Nanobody substitutions against the FAD assembly factor SdhE

The target was the FAD assembly factor SdhE from Hyphomicrobiales, or possibly one domain of it: MNMRDCNVTTPADRDSTPADESRRRKLGFRCWHRGTREMDLLLGRFADANLAAMSDAEVAELERLVEAPDPELFGWIAGTRPVPANYDTPMLAAIRDFHRRHPVSGAI

The starting nanobody, numbered sequentially along the chain, was: QVQLQESGGGLVQAGGSLRLSCAASGNILSINDVGWYRQAPGKEREFVAAIYRDGGIEYADSVKGRFTISRDNAKNTVYLQMNSLKPEDTAVYYCASGRDGYWGQGTQVTVSS

In silico complex, binder last:
Amino acid sequence: MNMRDCNVTTPADRDSTPADESRRRKLGFRCWHRGTREMDLLLGRFADANLAAMSDAEVAELERLVEAPDPELFGWIAGTRPVPANYDTPMLAAIRDFHRRHPVSGAI
Amino acid sequence: QVQLQESGGGLVQAGGSLRLSCAASGNILSINDVGWYRQAPGKEREFVAAIYRDGGIEYADSVKGRFTISRDNAKNTVYLQMNSLKPEDTAVYYCASGRDGYWGQGTQVTVSS
């Protein structure tokens, strides 16, 4: 595995901060721990596949989405509830696409 | 599959204290992020506190200053010390660790006024 060299410090190698890494770890943890198996797998797997590559704006949008109540959020993702305009975003679309490509029920 | 076991719940008067424990077989809790969640009747499960593998700690605003999360690596156990308990803290408390939603069975905490 090619990793960032954590024992080498130069100005360029310090652009990410412990706070930024902590923020993403917290978000991933929250995505994995929704309280039902379906939502855990849906959001947790999405976060595992995508969170490290997200921009700060994308992280902020995911943080906002995961604060929504899960029955609403699941309905938006599954297409059983209309999406409010303020949540109709590229991030929600990406989660829907991920769910369609990696359905939770049946074949995990 | 890891089995998580919560313990330490019970009935306590407002202002009292309880310490919850989350234990697992092996060292899974010493190498993973671990969190506590709670669920009151008729409400959604809500975040309470987490301790992360890098040592970072997070609390929900409603419990900051009253609850303390800690980890004992030798016992592969995570604790939630709950002080100054309020009736609003009444809930089933669950611990969670790792991926694929490792959840405990829950322990009931009831705070009477």

All structures and effects described here came from computational prediction, and none was measured.

The first variant, Arg99Trp + Asp100Val in CDR3, decreased predicted affinity. Arg99 had rested against the target's Trp32 and formed a salt bridge with its Asp48, while Asp100 only grazed Trp32, Arg37 and Leu41. The variant could not be placed reliably on the target. Exchanging two charged loop residues for hydrophobic ones may have been too drastic, but their effects could not be separated.

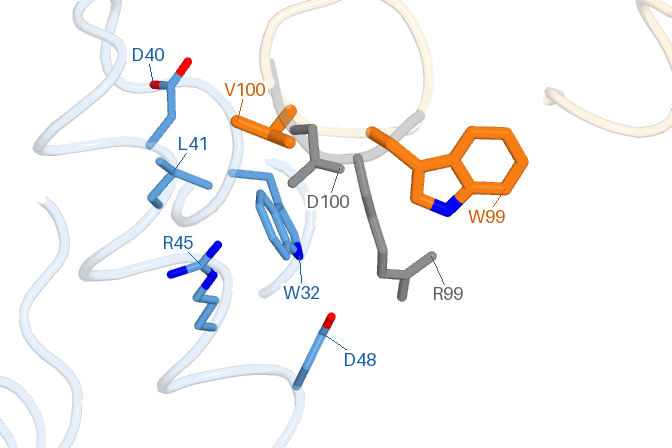
Arg99Trp + Asp100Val near the target's Trp32, Leu41 and Asp48, with old side chains in gray, new ones in orange and target residues in blue. These views use one predicted model apiece and draw its polar contacts as dashes; the text follows the consensus of the predictions, so the two can differ.

Asp54Gly + Glu58Ile, in CDR2, produced a large predicted loss. Asp54 had formed a salt bridge with the target's Arg25, and Glu58 had paired with its Lys26 and Arg30. No dependable binding mode emerged without them. These basic residues lie along one target helix, and the likely problem was removing the acidic side chains that complemented it.

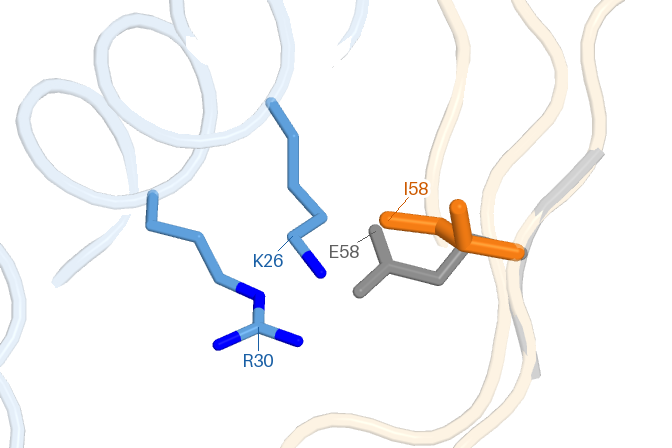
Glu58Ile beside the target's Lys26 and Arg30, with the variant overlaid on the earlier design's pose.

Leu29Asp + Arg99Ser brought a predicted gain. Binder position 29, in CDR1, had no persistent target contact with either side chain. At position 99, the packing on the target's Trp32 and the salt bridge to Asp48 gave way to a backbone hydrogen bond with Trp32, and elsewhere Glu58 stopped packing on the target's Lys26. The Asp48 bridge was evidently dispensable, although either substitution could have supplied the gain. This variant became the running best.

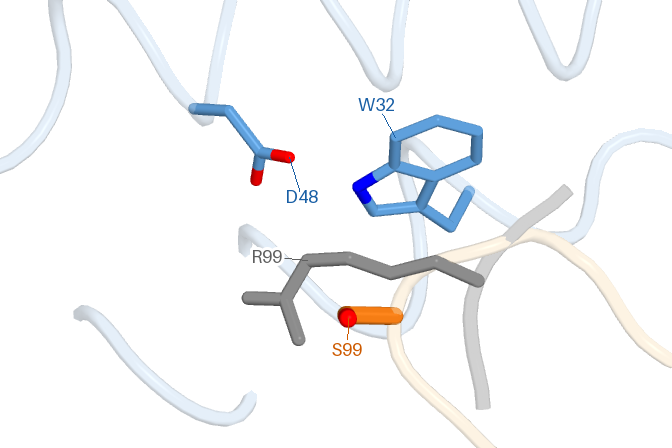
Arg99Ser with the target's Trp32 and Asp48.

The calculation disfavored Tyr52Ile + Tyr102Arg. In CDR2, Tyr52 had lain against the target's Lys26 and Phe29, whereas isoleucine reached Ser22, Arg25 and Lys26 but missed Phe29. Position 102, in CDR3, only brushed the target's His33 before and after. Framework Tyr37 gained a hydrogen bond to the His33 backbone, while Asp54 lost its bridge to Arg25. Giving up the aromatic contact with Phe29 plausibly contributed.

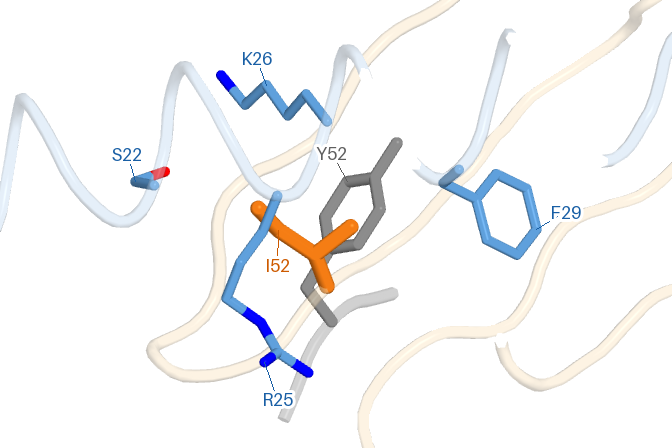
Tyr52Ile against the target's Ser22, Arg25, Lys26 and Phe29.

Ala96Pro, at the base of CDR3, was expected to reduce affinity sharply. Both residues packed on the target's His33, and the variant even added a hydrogen bond from framework Arg45 to the backbone of the target's Gly35, plus packing between Ser99 and Trp32. The contacts therefore did not explain the loss. Proline lacks an amide hydrogen and restricts the backbone, so it may have strained the strand leading into the loop.

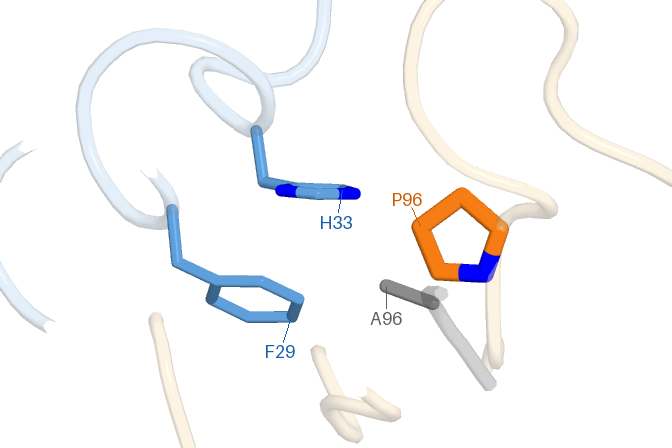
Ala96Pro near the target's Phe29 and His33.

Ser99Lys + Tyr102His left predicted affinity essentially unchanged, and the running best was kept. Lysine replaced the backbone hydrogen bond to the target's Trp32 with packing and restored the salt bridge to Asp48. His102 stayed as marginal to the target's His33 as tyrosine had been. Asp100 gained packing on Trp32, and Ser97 lost a backbone hydrogen bond to His33. Reaching Asp48 brought no net benefit in this combination.

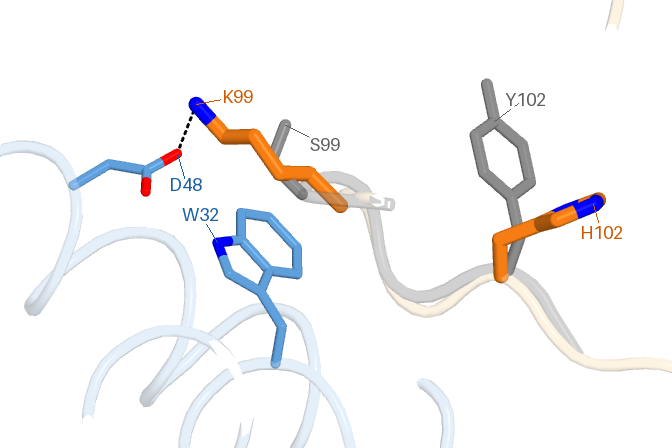
Ser99Lys + Tyr102His, shown with the target's Trp32 and Asp48.

Predicted affinity fell steeply with Tyr52Arg + Glu58Asp. Tyr52 had covered the target's Lys26 and Phe29, and Glu58 had bridged to its Arg30, but the variant had no convincing placement. Arginine would bring positive charge to an already basic helix, and aspartate, one methylene shorter than glutamate, might fall short of Arg30. Either could have been responsible.

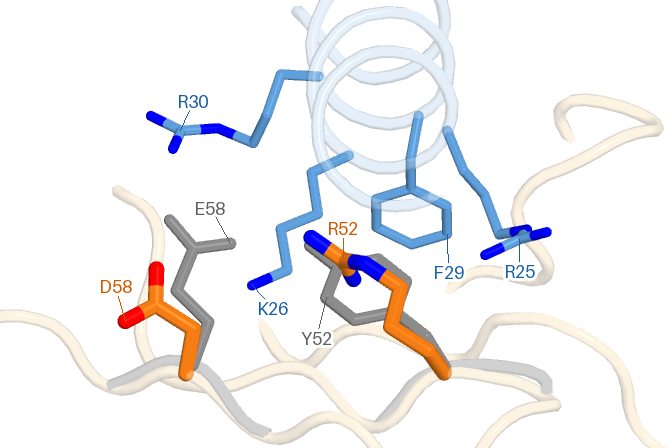
Tyr52Arg + Glu58Asp facing the target's Arg25, Lys26, Phe29 and Arg30, with the variant overlaid on the earlier design's pose.

Asp33Gln, in CDR1, caused a large predicted loss on its own. The aspartate had packed against the target's Arg25 and Phe29, and with glutamine the complex could no longer be modelled with confidence. Glutamine is still polar but is longer and neutral, which suggested that this site needed a short side chain, a negative charge near Arg25, or both.

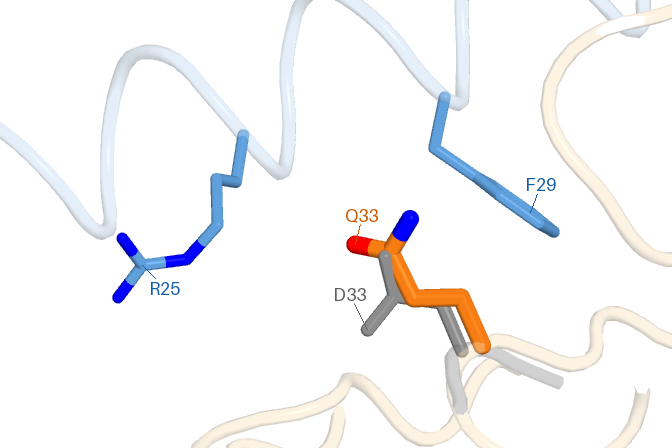
Asp33Gln beside the target's Arg25 and Phe29.

Arg53Lys + Gly101Leu was strongly disfavored by the calculation. Arg53, in CDR2, had packed against the target's Arg25 despite their like charges, and Gly101, in CDR3, had lightly touched its Trp32, His33 and Asp40. The variant found no reliable pose. Since lysine preserved the charge, the more radical change at position 101 was the likelier culprit, perhaps through crowding or lost backbone flexibility.

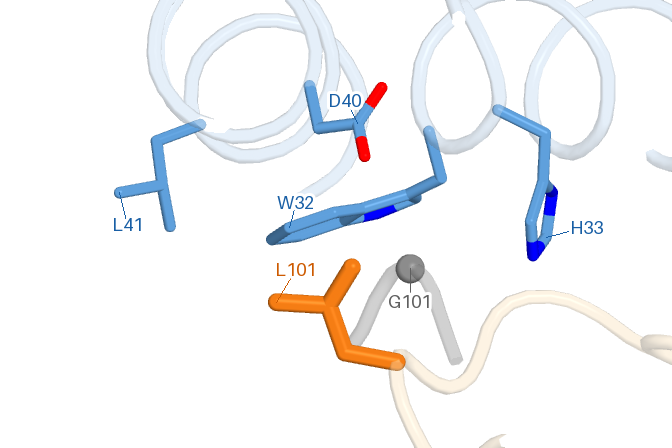
Gly101Leu among the target's Trp32, His33, Asp40 and Leu41.

Ser99Tyr + Gly101Tyr gave a large decrease in predicted affinity. Serine had made a backbone hydrogen bond with the target's Trp32, and glycine had sat at the edge of contact with Trp32, His33 and Asp40. With both replaced, the placement was too uncertain to assign new contacts. Two aromatic rings may have been more than this stretch of CDR3 could accommodate.

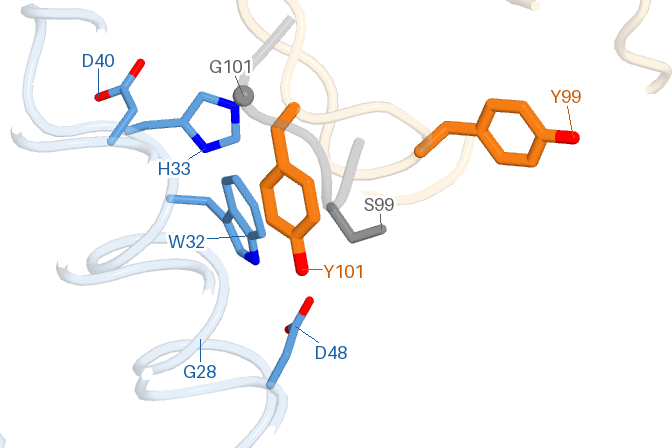
Ser99Tyr + Gly101Tyr near the target's Trp32, His33, Asp40 and Asp48, with the variant overlaid on the earlier design's pose.

Gly101Glu was expected to reduce affinity. In place of glycine's light contacts, glutamate packed on the target's Leu41, and a backbone hydrogen bond to His33 passed from the binder's Ser97 to Asp100, hinting at a rearranged loop. An acid near the target's Asp40 may also have been unwelcome. Together with the leucine and tyrosine variants, this isolated substitution suggested that position 101 was best left without a side chain.

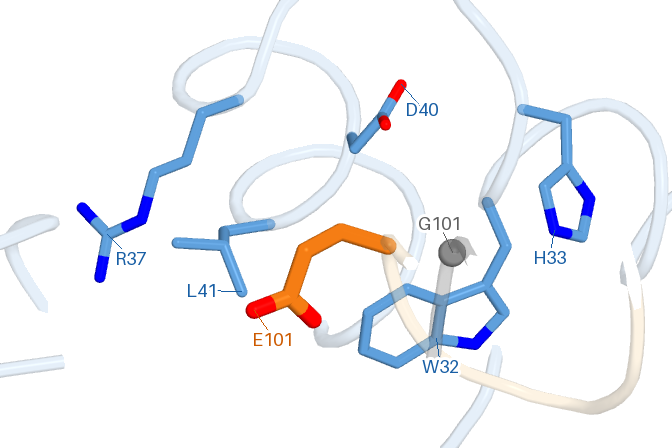
Gly101Glu with the target's Trp32, His33, Arg37, Asp40 and Leu41.

Tyr52Phe + Arg53Thr led to a predicted loss. Phenylalanine kept the contacts with the target's Lys26 and Phe29 and added Arg25, while threonine replaced the like-charge pairing with a hydrogen bond to Arg25. In addition, Asp33 formed a salt bridge with Arg25, Glu58 packed on Lys26, and Gly98 made a backbone hydrogen bond to His33. These apparently helpful contacts did not account for the result. The tyrosine hydroxyl may have mattered, but its removal was not tested alone.

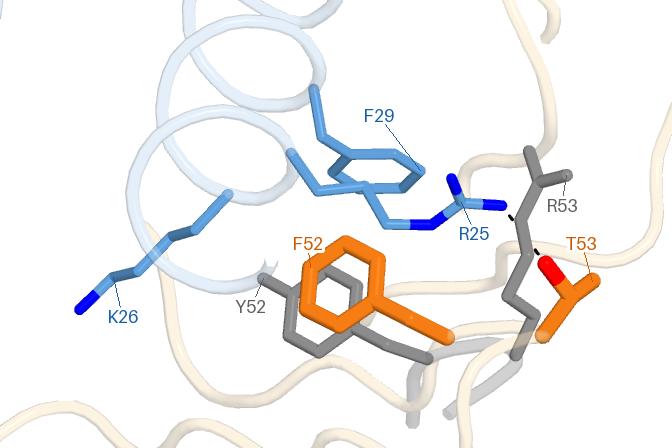
Tyr52Phe + Arg53Thr against the target's Arg25, Lys26 and Phe29.

Predicted affinity increased with Arg53Ile + Asp100Gly. Isoleucine barely reached the target's Arg25 but removed the positive charge beside it, and Arg25 switched its salt bridge from the binder's Asp54 to Asp33. Where Asp100 had only grazed the target's Trp32, glycine made a backbone hydrogen bond with its Arg37. Relief of repulsion and a more adaptable CDR3 were both plausible contributors, though the Thr53 variant had shown that removing the charge did not guarantee a gain. Both substitutions were carried into the new running best.

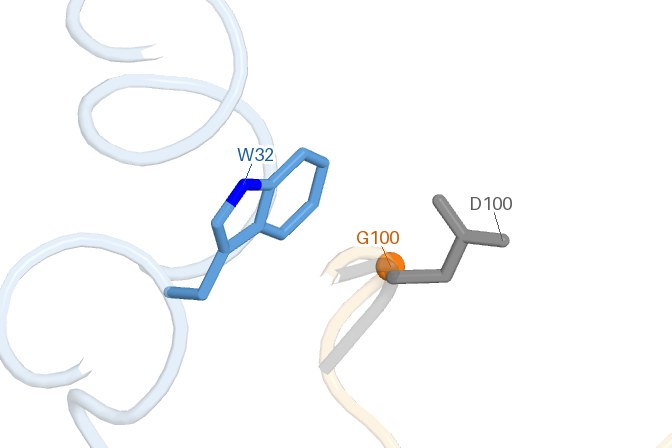
Asp100Gly near the target's Trp32.

The calculation strongly disfavored Asp33Tyr. By now the aspartate both packed on the target's Arg25 and Phe29 and formed a salt bridge with Arg25, and its replacement left no credible pose. A ring might have seemed a natural partner for Phe29, but tyrosine, like glutamine, added bulk and removed the charge, reinforcing the case for a small acid here.

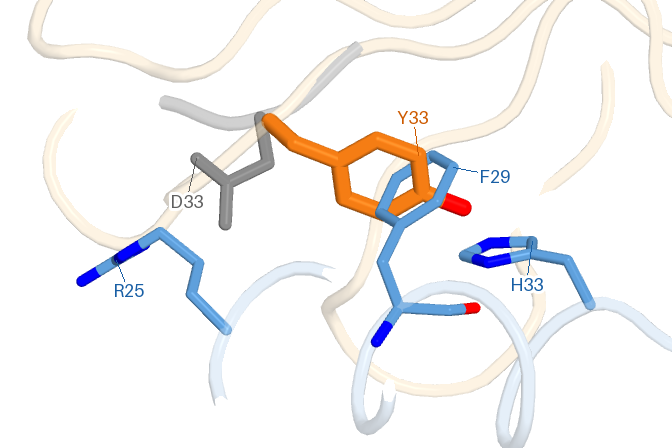
Asp33Tyr near the target's Arg25, Phe29 and His33, with the variant overlaid on the earlier design's pose.

Val34Ile + Tyr52Leu lowered predicted affinity. Binder position 34, in CDR1, made only glancing contact with the target's Phe29 in either form. Leu52 retained Arg25 and Lys26 but, like isoleucine earlier, lost Phe29, on which the binder's Ala50 now packed. An aliphatic side chain seemed an incomplete substitute for tyrosine, although Ile34 may have shared the cost.

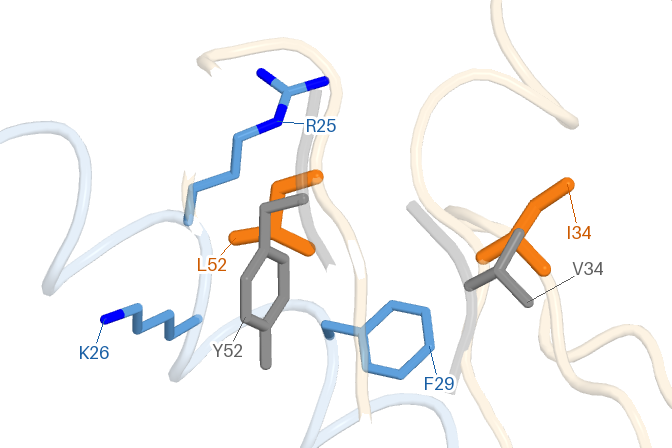
Val34Ile + Tyr52Leu with the target's Arg25, Lys26 and Phe29.

A large predicted loss followed Gly98Tyr + Tyr102Phe, both in CDR3. Gly98 had skirted the target's Phe29, Trp32 and His33, and tyrosine, for all its size, only skirted Phe29 and His33. Tyr102 had made a backbone hydrogen bond with His33 in the running best, whereas Phe102 scarcely touched it. Because phenylalanine has the same backbone, the lost bond pointed to a shift of the loop, possibly caused by replacing the glycine.

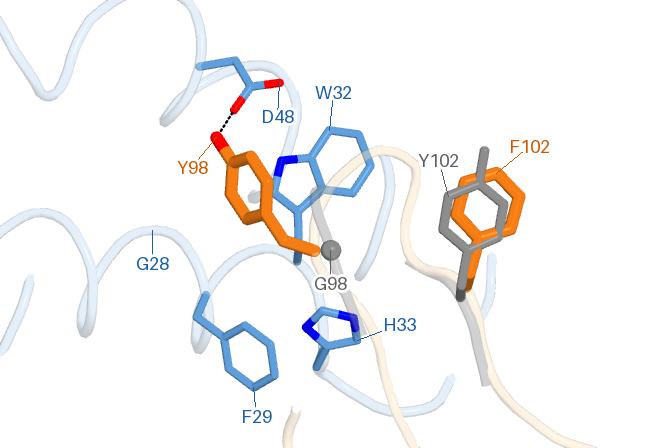
Gly98Tyr + Tyr102Phe around the target's Phe29, Trp32 and His33.

Tyr52Ser + Glu58Pro was expected to reduce affinity greatly. Tyr52 had spanned the target's Arg25, Lys26 and Phe29, and Glu58 had supplied the salt bridge to Arg30. No trustworthy complex was obtained. Serine is probably too small to cover that surface, and proline both removes the charge and can distort a strand, so two anchors on the helix were likely lost together.

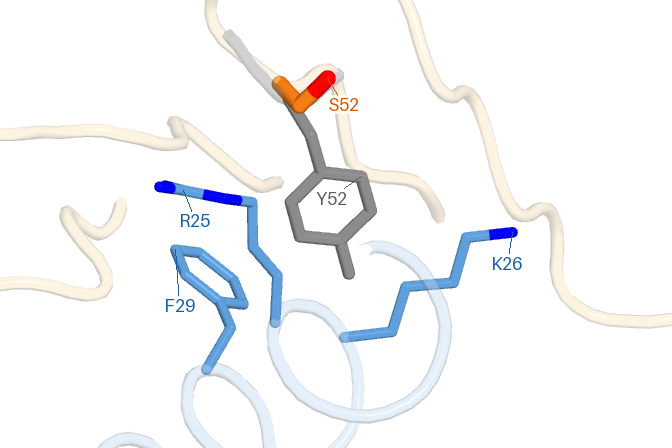
Tyr52Ser facing the target's Arg25, Lys26 and Phe29, with the variant overlaid on the earlier design's pose.

Ser97Tyr, in CDR3, was expected to enhance affinity. Serine and tyrosine made the same backbone hydrogen bond with the target's His33, so the contacts offered no direct explanation. The ring may have steadied the loop by packing within the nanobody. The gain belonged to this substitution alone, and the variant became the running best.

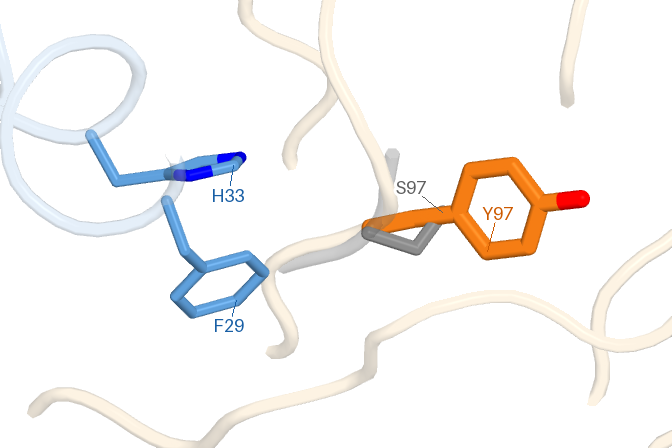
Ser97Tyr near the target's Phe29 and His33.

The best design overall carried Leu29Asp + Arg53Ile + Ser97Tyr + Arg99Ser + Asp100Gly, with a confidently modelled interface and a large predicted gain over the starting nanobody. Its sequence was: QVQLQESGGGLVQAGGSLRLSCAASGNIDSINDVGWYRQAPGKEREFVAAIYIDGGIEYADSVKGRFTISRDNAKNTVYLQMNSLKPEDTAVYYCAYGSGGYWGQGTQVTVSS

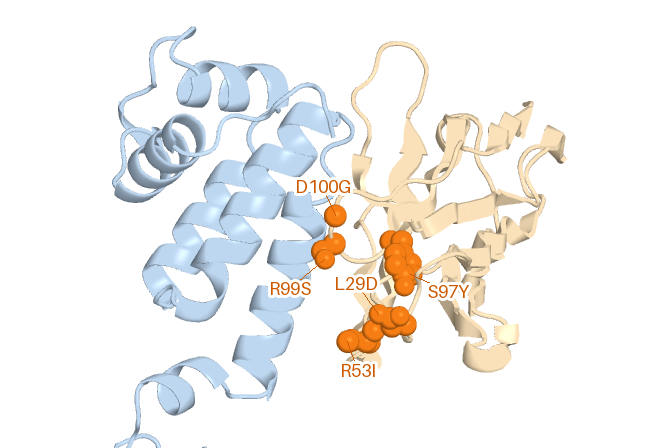
The final complex, with the target in pale blue, the binder in pale orange and side chains that differ from the start as orange spheres.

Against the target's basic helix, the predictions favored a short acid at binder position 33 to pair with Arg25, glutamate at 58 to reach Arg30, and tyrosine at 52 across Arg25, Lys26 and Phe29. Framework Phe47 also packed on Arg30, and uncharged Ile53 ended up against Arg25. The evidence was clearest for Asp33, since positions 52, 53 and 58 were only ever changed alongside another residue.

Around the target's Trp32 and the adjoining His33 loop, the predictions favored alanine at binder position 96, tyrosine at 97, and small residues from 98 to 101, although lysine was tolerated at 99. Ser99 packed on Trp32, Ala96 packed on His33, and Tyr97 and Tyr102 held His33 through backbone hydrogen bonds. Framework residues that were never varied completed the interface: Tyr37 lay on the target's His33, Arg45 on Gly35 and Glu44 on Pro71, while Trp103 packed on His33 and Gly35 and hydrogen bonded to Asp40.

The changes to avoid, by these predictions, were removing or shortening the acids that paired with the target's Arg25 and Arg30, replacing Tyr52, putting proline at 96, and introducing aromatic rings at 98 or 99 or larger side chains at 101, even where they seemed to offer extra contact.